# A nanobody against ribosomal protein uS8c

The starting design is a 123-residue nanobody (VHH) that sits across a helix and a neighbouring strand of its target, small ribosomal subunit protein uS8c.

Target sequence: MVNDTIADMLTGIRNANLAKHKVARVKATKITRCLANVLKEEGLIQNFEEIENNLQNELLISLKYKGKKRQPIITALKRISKPGLRGYANHKELPRVLGGLGIAILSTSSGIMTDQTARHKGCGGEVLCYIW

Starting design: EVKLVESGGGLVQPGGSLRLSCAASGGTLSNADVGWYRQTPGKQRDLVADIMDNGGTNYGDSVKGRFTISRDNTKNTVYLQMNSLKPEDTAVYYCARASDGVLVVGGDGYDYWGQGTQVTVSS

Predicted starting complex, target first:
């Protein structure tokens, strides 16, 4: 289930950041690999690697912190698309998270991308999550 | 719209206990991350404990094992049970609530804050 896997990933990243760990471990799936790649390209994580496991491969996500107090780069995460809220947006109605300080990640016919990329390509899609 | 009111603070001797309450009006606490923070003058607010919308909890290192956060959805209240209090626990304690569905990582992710309640542990 895409919604369960995305929610699990967001919670895993949240918990690792609160504990100030260097790495978050999440289930490796098509959607989590795509999401991790977007996060890396946007500078919200340092990097990610897939590791093999007998039952389920995992992504090791290298988390980013800033300053001497090691504040997480990511401040908050919100899962958007759910049954009671159709999280679809056309390219002209794409949300601007915190006035543009955060990102929205969308699933489009052209793939998983940020609100900024979707706006440049002129495509809309299902809004998966906000991250800021 | 959501308003948070802290209570239960006061003066207590070292080794004593206090139970702080955070009551909400204008919205529920059941679907949101709720945290307790504390602040001494001239310093940043420090995380004491939080409780996630799914019930998971986290604690600051200095309070782990001594403090317990809990939520009572029937009373729309979050509690902080503070045991084995030490003089260094003296601070103003603030309750904070995130917007619905937000998983908070840093204090900047909380949208609603209470007025604070003073806890003083006298040596």
């Amino acid at each position: 289930m895409v919604n369960d896997t995305i929610a699990d990933m967001l919670t895993g990243i949240r918990n690792a950041n609160l504990a100030k760990h260097k790495v978050a471990r999440v289930k490796a799936t098509k959607i989590t690999r795509c999401l991790a790649n977007v996060l890396k390209e946007e500078g919200l994580i340092q990097n990610f690697e897939e590791i093999e496991n007998n039952l389920q491969n995992e992504l090791l996500i290298s988390l980013k912190y800033k300053g001497k107090k090691r504040q997480p780069i990511i401040t908050a995460l919100k899962r958007i698309s759910k049954p009671g809220l159709r999280g679809y947006a056309n390219h002209k109605e794409l949300p601007r998270v915190l006035g543009g300080l955060g990102i929205a990640i969308l699933s489009t016919s052209s793939g998983i991308m940020t609100d900024q990329t979707a706006r440049h390509k002129g495509c809309g899609g299902e809004v998966l999550c906000y991250i800021w | 719209e959501v308003k948070l009111v802290e209570s239960g603070g006061g003066l207590v001797q070292p080794g004593g206990s206090l139970r702080l309450s955070c009551a909400a009006s204008g919205g529920t606490l059941s679907n949101a991350d709720v945290g307790w923070y504390r602040q001494t003058p001239g310093k940043q607010r420090d995380l004491v404990a939080d409780i996630m919308d799914n019930g998971g909890t986290n604690y600051g290192d200095s309070v782990k094992g001594r403090f317990t956060i809990s939520r009572d959805n029937t009373k729309n209240t979050v509690y902080l049970q503070m045991n084995s209090l030490k003089p260094e626990d003296t601070a103003v304690y603030y309750c904070a609530r995130a917007s619905d569905g937000v998983l908070v990582v840093g204090g900047d992710g909380y949208d609603y804050w209470g007025q604070g309640t003073q806890v003083t542990v006298s040596s």

Numbering runs sequentially along each chain, without an antibody scheme. In the binder's CDR3, the backbones of L103, V105 and G106 hydrogen-bond with the target strand at L77 and T75, while V102 rests on target K78 and W132. On the helix, target R14 forms a salt bridge with binder D33 and touches binder M52. Framework residue Q44 reaches target K69.

The structures, and every verdict on whether binding rises, falls or holds, are computed rather than measured. Each round compares one change with the reference, the best design so far.

## CDR3 between helix and strand

Round 1. What is your verdict on V105F: a help, a hindrance, or neither for binding?

Result: A large predicted help. Valine touches target R14, N17, P72 and T75. Phenylalanine keeps the backbone bond to T75 and the R14 contact, and reaches target L10, I13, I74, A76 and L77. The ring probably fills a hydrophobic space between helix and strand that valine cannot span. Elsewhere, binder L47 meets target L18 and binder M52 meets target T11, while V102 and L103 in CDR3 give up some packing. This variant becomes the reference.

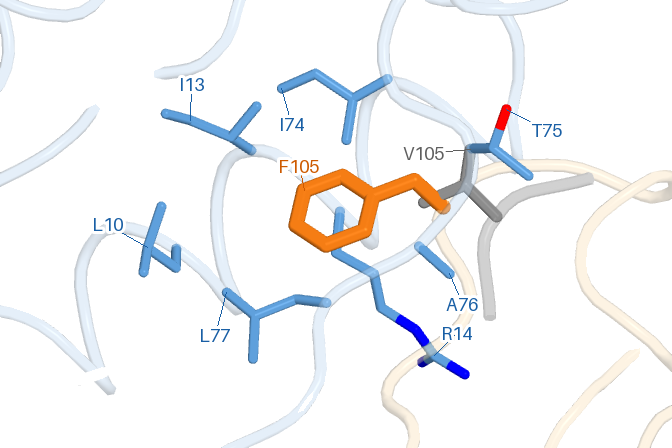
V105F, with the old side chain gray, the new one orange, and target residues including I13, R14, I74 and L77 blue. These views use one predicted model apiece and draw its polar contacts as dashes; the discussion ignores those that don't recur across predictions.

Round 2. Should V104D be considered a gain-of-binding variant?

Result: No, it is predicted to lose binding heavily. Binder V104 hydrogen-bonds to target R14 through its backbone, and the aspartate variant has no reliable bound structure. A carboxylate may be costly to shield from water beside target L18 and A76.

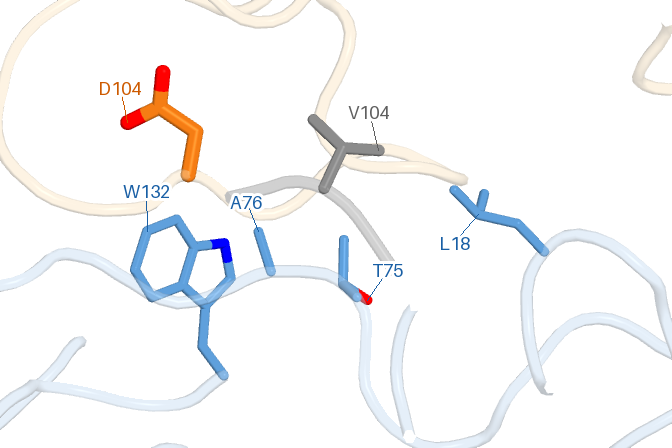
V104D overlaid on the reference pose, with target L18, T75, A76 and W132.

Round 3. What's the likely effect of F105N?

Result: Likely a large loss in binding. The variant cannot be placed confidently on the target. Small, polar asparagine is presumably a poor substitute for a ring lying against target I13, I74 and L77.

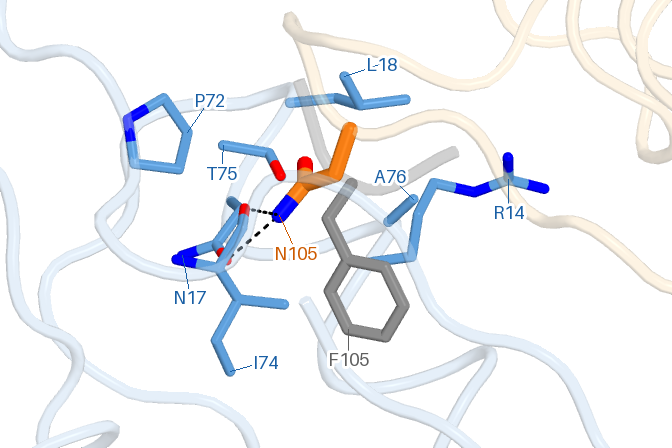
F105N among target R14, N17, I74 and T75.

Round 4. In which direction does G107E push binding?

Result: Upward, by prediction. Glycine only grazes target L18 and Q71, and glutamate only grazes Q71, so the local contacts do not explain the gain. Elsewhere, binder D50 meets target L18, binder F105 trades target L10 for N17, and binder Q44 loses its bond to the backbone of target K69. E107 joins F105 in the reference.

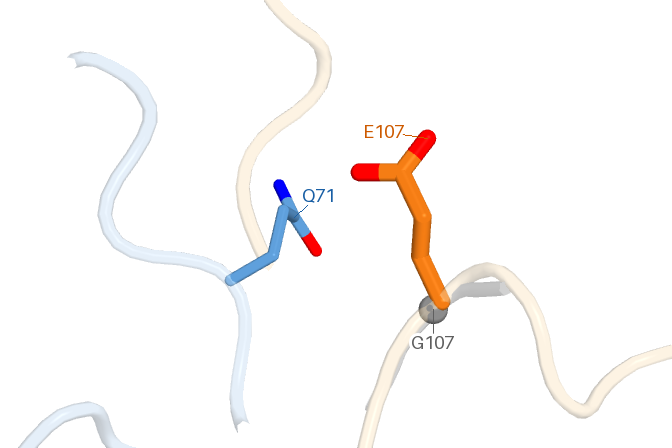
G107E beside target Q71.

Round 5. If we make F105L, do we lose affinity?

Result: Yes, predicted affinity falls steeply. Leucine is hydrophobic, yet no dependable pose emerges. Greasiness alone seems insufficient, and spanning target I13, I74 and L77 may take the ring's size and flat shape.

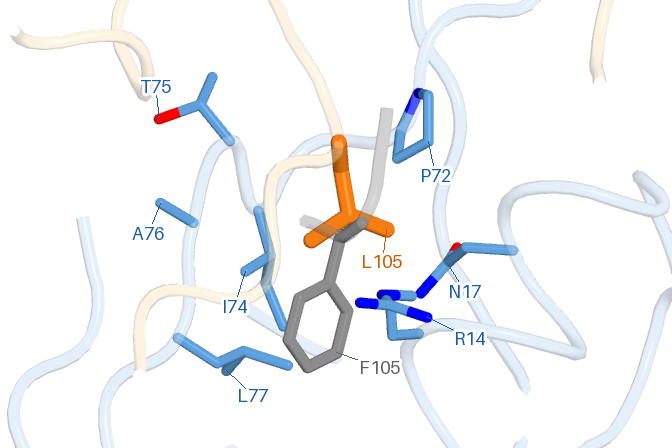
F105L with target R14, N17, I74 and L77.

Round 6. How would you label F105V for binding: gain, loss, or neutral?

Result: A large computed loss. Restoring the starting residue keeps the backbone bond to target T75 but gives up target I13, I74, A76 and L77. Binder D50 also loses a salt bridge with target R14, and binder L47 leaves target L18. The ring appears just as necessary with E107 present.

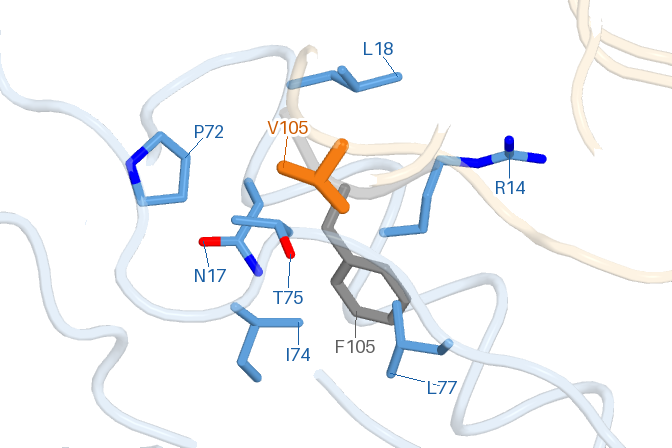
F105V near target R14, N17, P72 and T75.

## Around the target helix

Round 7. Is D33R a help, a hindrance, or neither?

Result: A severe predicted hindrance. Binder D33, in CDR1, pairs with positively charged target R14. Arginine would set like charges together, which may be why the variant finds no convincing pose.

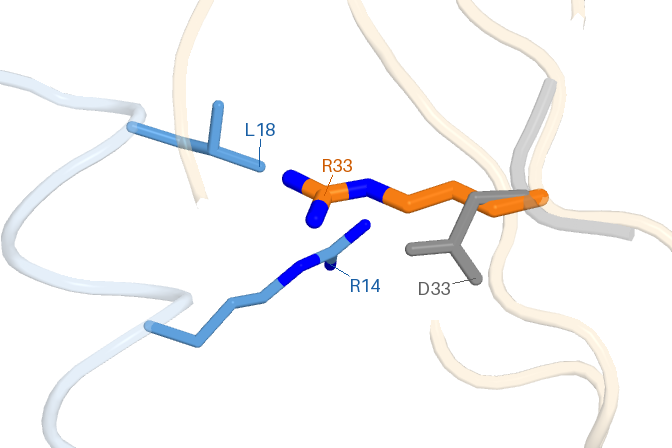
D33R overlaid on the reference pose, with target R14 and L18.

Round 8. Does F105R count as a gain-of-binding variant?

Result: No, modelled binding drops sharply. The complex becomes uncertain. Arginine has bulk, but it would bring positive charge into the ring's largely nonpolar site, next to target R14.

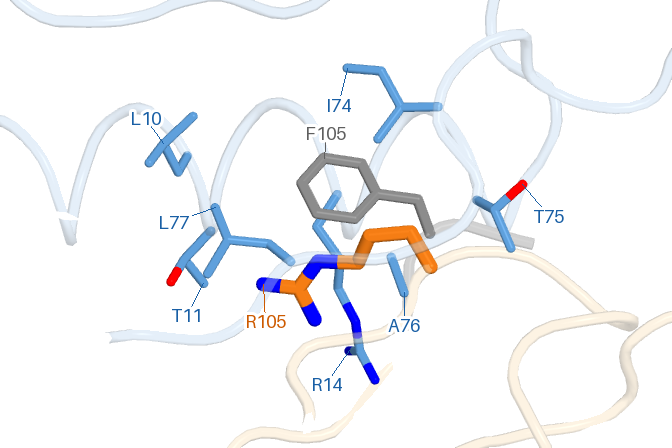
F105R overlaid on the reference pose, with target L10, R14, I74 and L77.

Round 9. What effect is N58V likely to have?

Result: Likely a gain in binding. In CDR2, asparagine touches target N15 and hydrogen-bonds to its backbone. Valine gives up that bond but lies against both N15 and L18, suggesting that nonpolar contact is worth more on this part of the helix. Binder Q44 also regains its bond to target K69, and binder F105 adds contact with target T75. The reference now carries V58, F105 and E107.

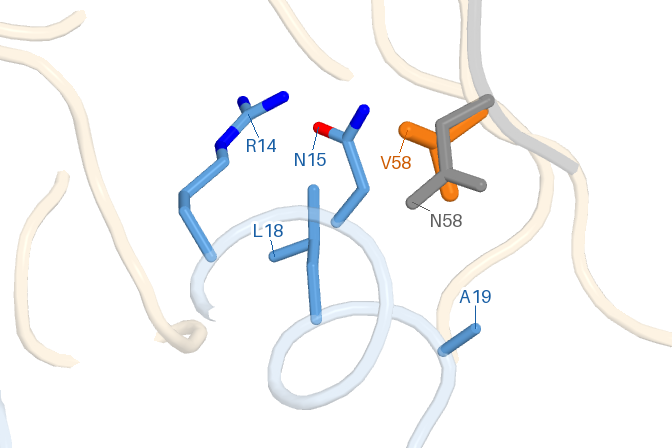
N58V facing target R14, N15, L18 and A19.

Round 10. Which way does D50E push binding?

Result: Far downward, by prediction. At this CDR2 position, both acids form a salt bridge with target R14 and touch target L18. Binder Q44 loses its bond to target K69, but that also happens in the favorable round 4, so the contacts leave the drop unexplained. The longer side chain may fit less comfortably.

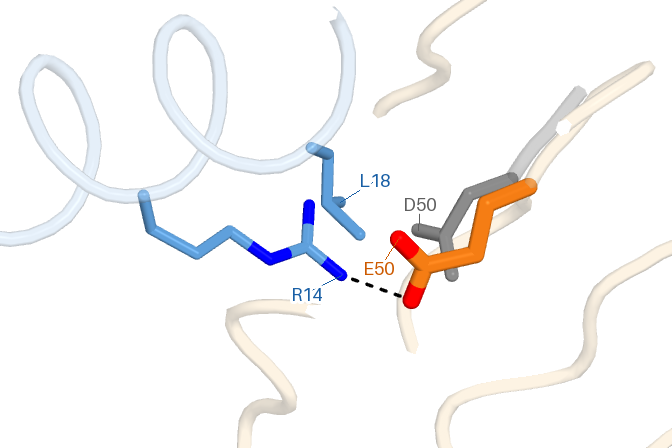
D50E beside target R14 and L18.

## CDR3 along the target strand

Round 11. If we make V104S, do we lose affinity?

Result: No, predicted affinity is roughly kept. The backbone bond to target R14 survives, and binder Y110 gains contact with target L18. Since serine is tolerated, aspartate's trouble in round 2 probably comes from its charge more than from the loss of valine. The reference keeps V104.

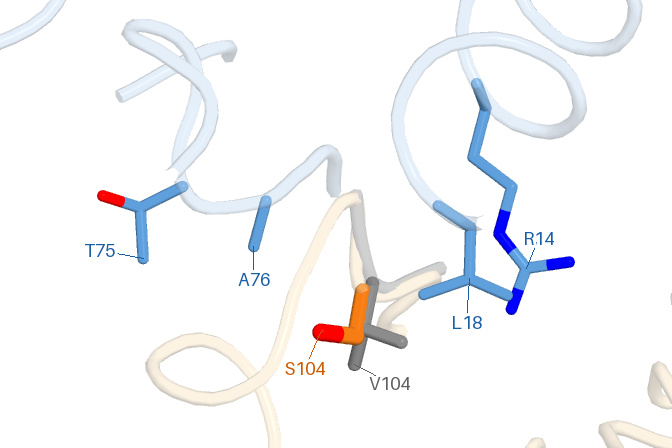
V104S with target R14, L18, T75 and A76.

Round 12. Which label fits F105K: gain, loss, or neutral?

Result: Loss, and a large one in the prediction. No trustworthy complex emerges. Flexible, charged lysine presumably cannot reproduce the ring's fit against target I13, I74 and L77.

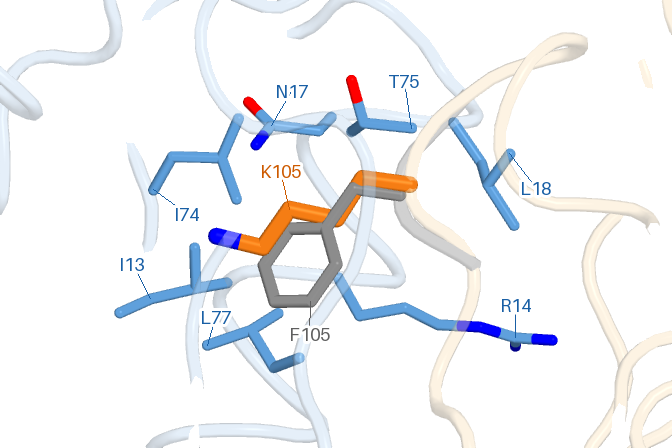
F105K among target I13, R14, I74 and L77.

Round 13. Could you give your verdict on G109I: help, hindrance, or neither?

Result: A major predicted hindrance. Glycine merely brushes target T75, so lost contacts hardly explain why the variant lacks a credible pose. A branched side chain may crowd the loop or forbid a backbone shape that glycine allows.

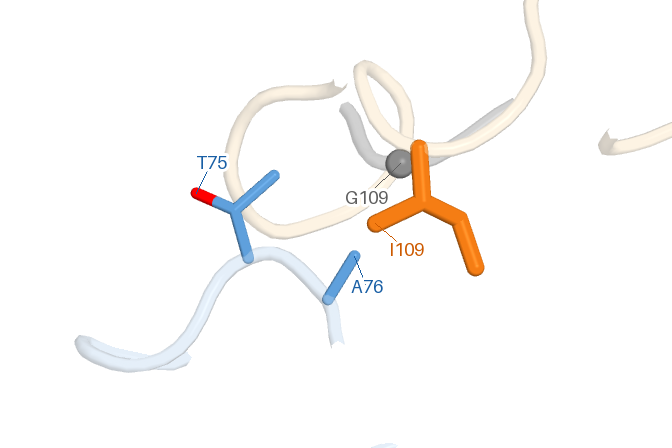
G109I overlaid on the reference pose, with target T75 and A76.

## The centre and rim of the interface

Round 14. Should D33K be considered a gain-of-binding variant?

Result: No, it is expected to bind far more weakly. Lysine cannot form aspartate's salt bridge with target R14, and the binder's placement becomes uncertain. Both basic replacements fare badly, consistent with a need for negative charge here, although no neutral residue is tested.

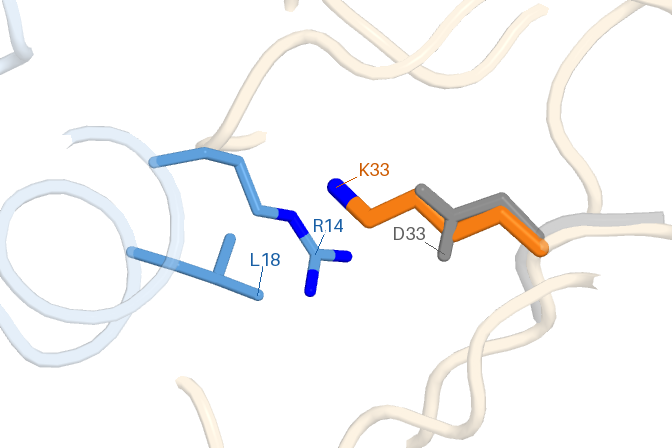
D33K overlaid on the reference pose, with target R14 and L18.

Round 15. What's the likely effect of G101Y?

Result: Likely a steep loss in binding. This CDR3 glycine makes only glancing contact with target L77, K78 and R79, and the tyrosine variant has no reliable pose. As at position 109, limited room or loop geometry may be responsible.

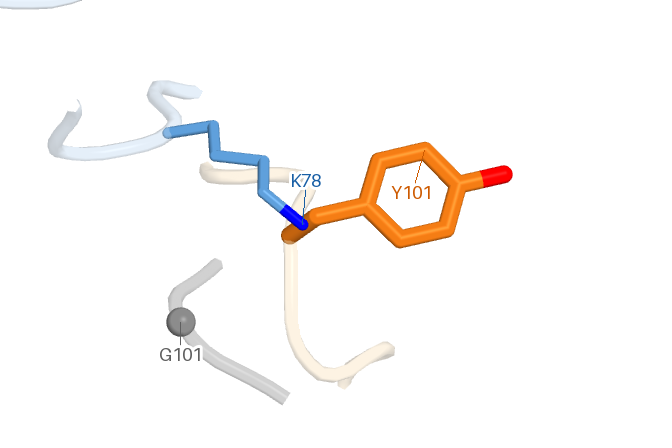
G101Y overlaid on the reference pose, with target K78.

Round 16. In which direction does M52Y move binding?

Result: Sharply downward, as modelled. In CDR2, methionine lies against target T11 and R14. Tyrosine keeps R14, trades T11 for L18 and hydrogen-bonds to target N15. However, binder D50 loses its salt bridge with R14, and binder Q44 its bond to target K69. The rigid ring may disturb its neighbours more than its new contacts repay.

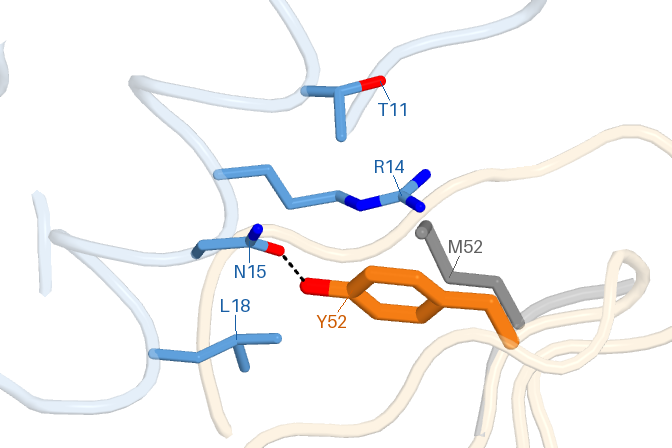
M52Y against target T11, R14, N15 and L18.

Round 17. Does making E107T cost us affinity?

Result: No, computed affinity stays about the same. In the current reference, glutamate rests against target Q71, while threonine hydrogen-bonds to it through both backbone and side chain. Negative charge therefore seems inessential here. The reference keeps E107.

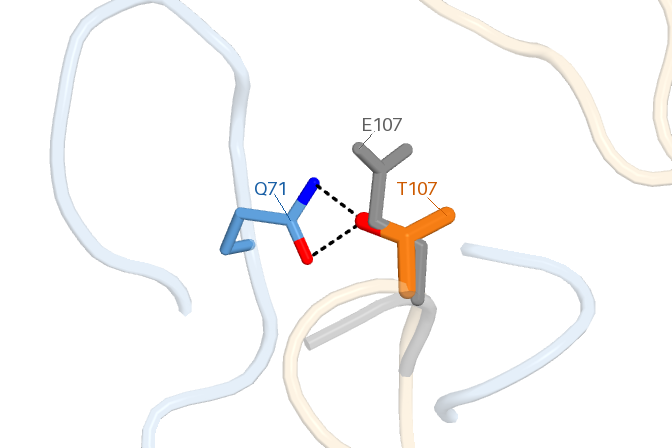
E107T beside target Q71.

## The whole interface

The best design is N58V+V105F+G107E, predicted to bind far better than the start, with a confidently modelled interface.

Final sequence: EVKLVESGGGLVQPGGSLRLSCAASGGTLSNADVGWYRQTPGKQRDLVADIMDNGGTVYGDSVKGRFTISRDNTKNTVYLQMNSLKPEDTAVYYCARASDGVLVFGEDGYDYWGQGTQVTVSS

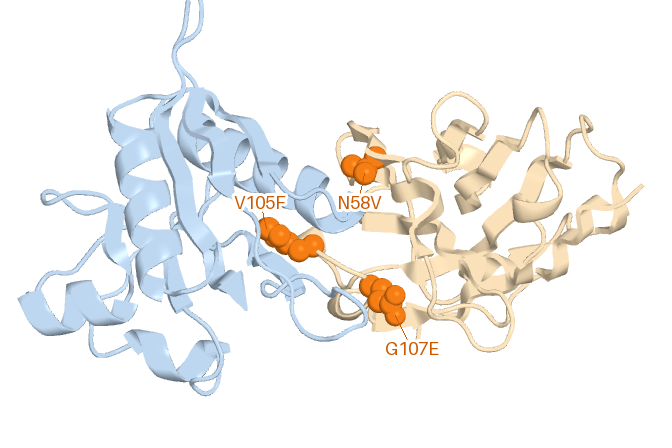
The final complex, with the target pale blue, the binder pale orange and the side chains that differ from the start as orange spheres.

The predictions favor a binder whose CDR3 backbone pairs with target T75 and L77 and sets phenylalanine 105 between helix and strand. Around target R14, they favor aspartates at binder positions 33 and 50, with flexible methionine at 52. A small hydrophobic residue at binder position 58 suits target N15 and L18. There is more freedom at binder position 104, which accepts valine or serine, and at 107, which accepts glutamate or threonine.

The same predictions argue against aliphatic, polar or basic replacements at 105, positive charge at 33 and aspartate at 104. They also disfavor a longer acid at 50, tyrosine at 52, and bulky side chains in place of the binder's glycines at 101 and 109.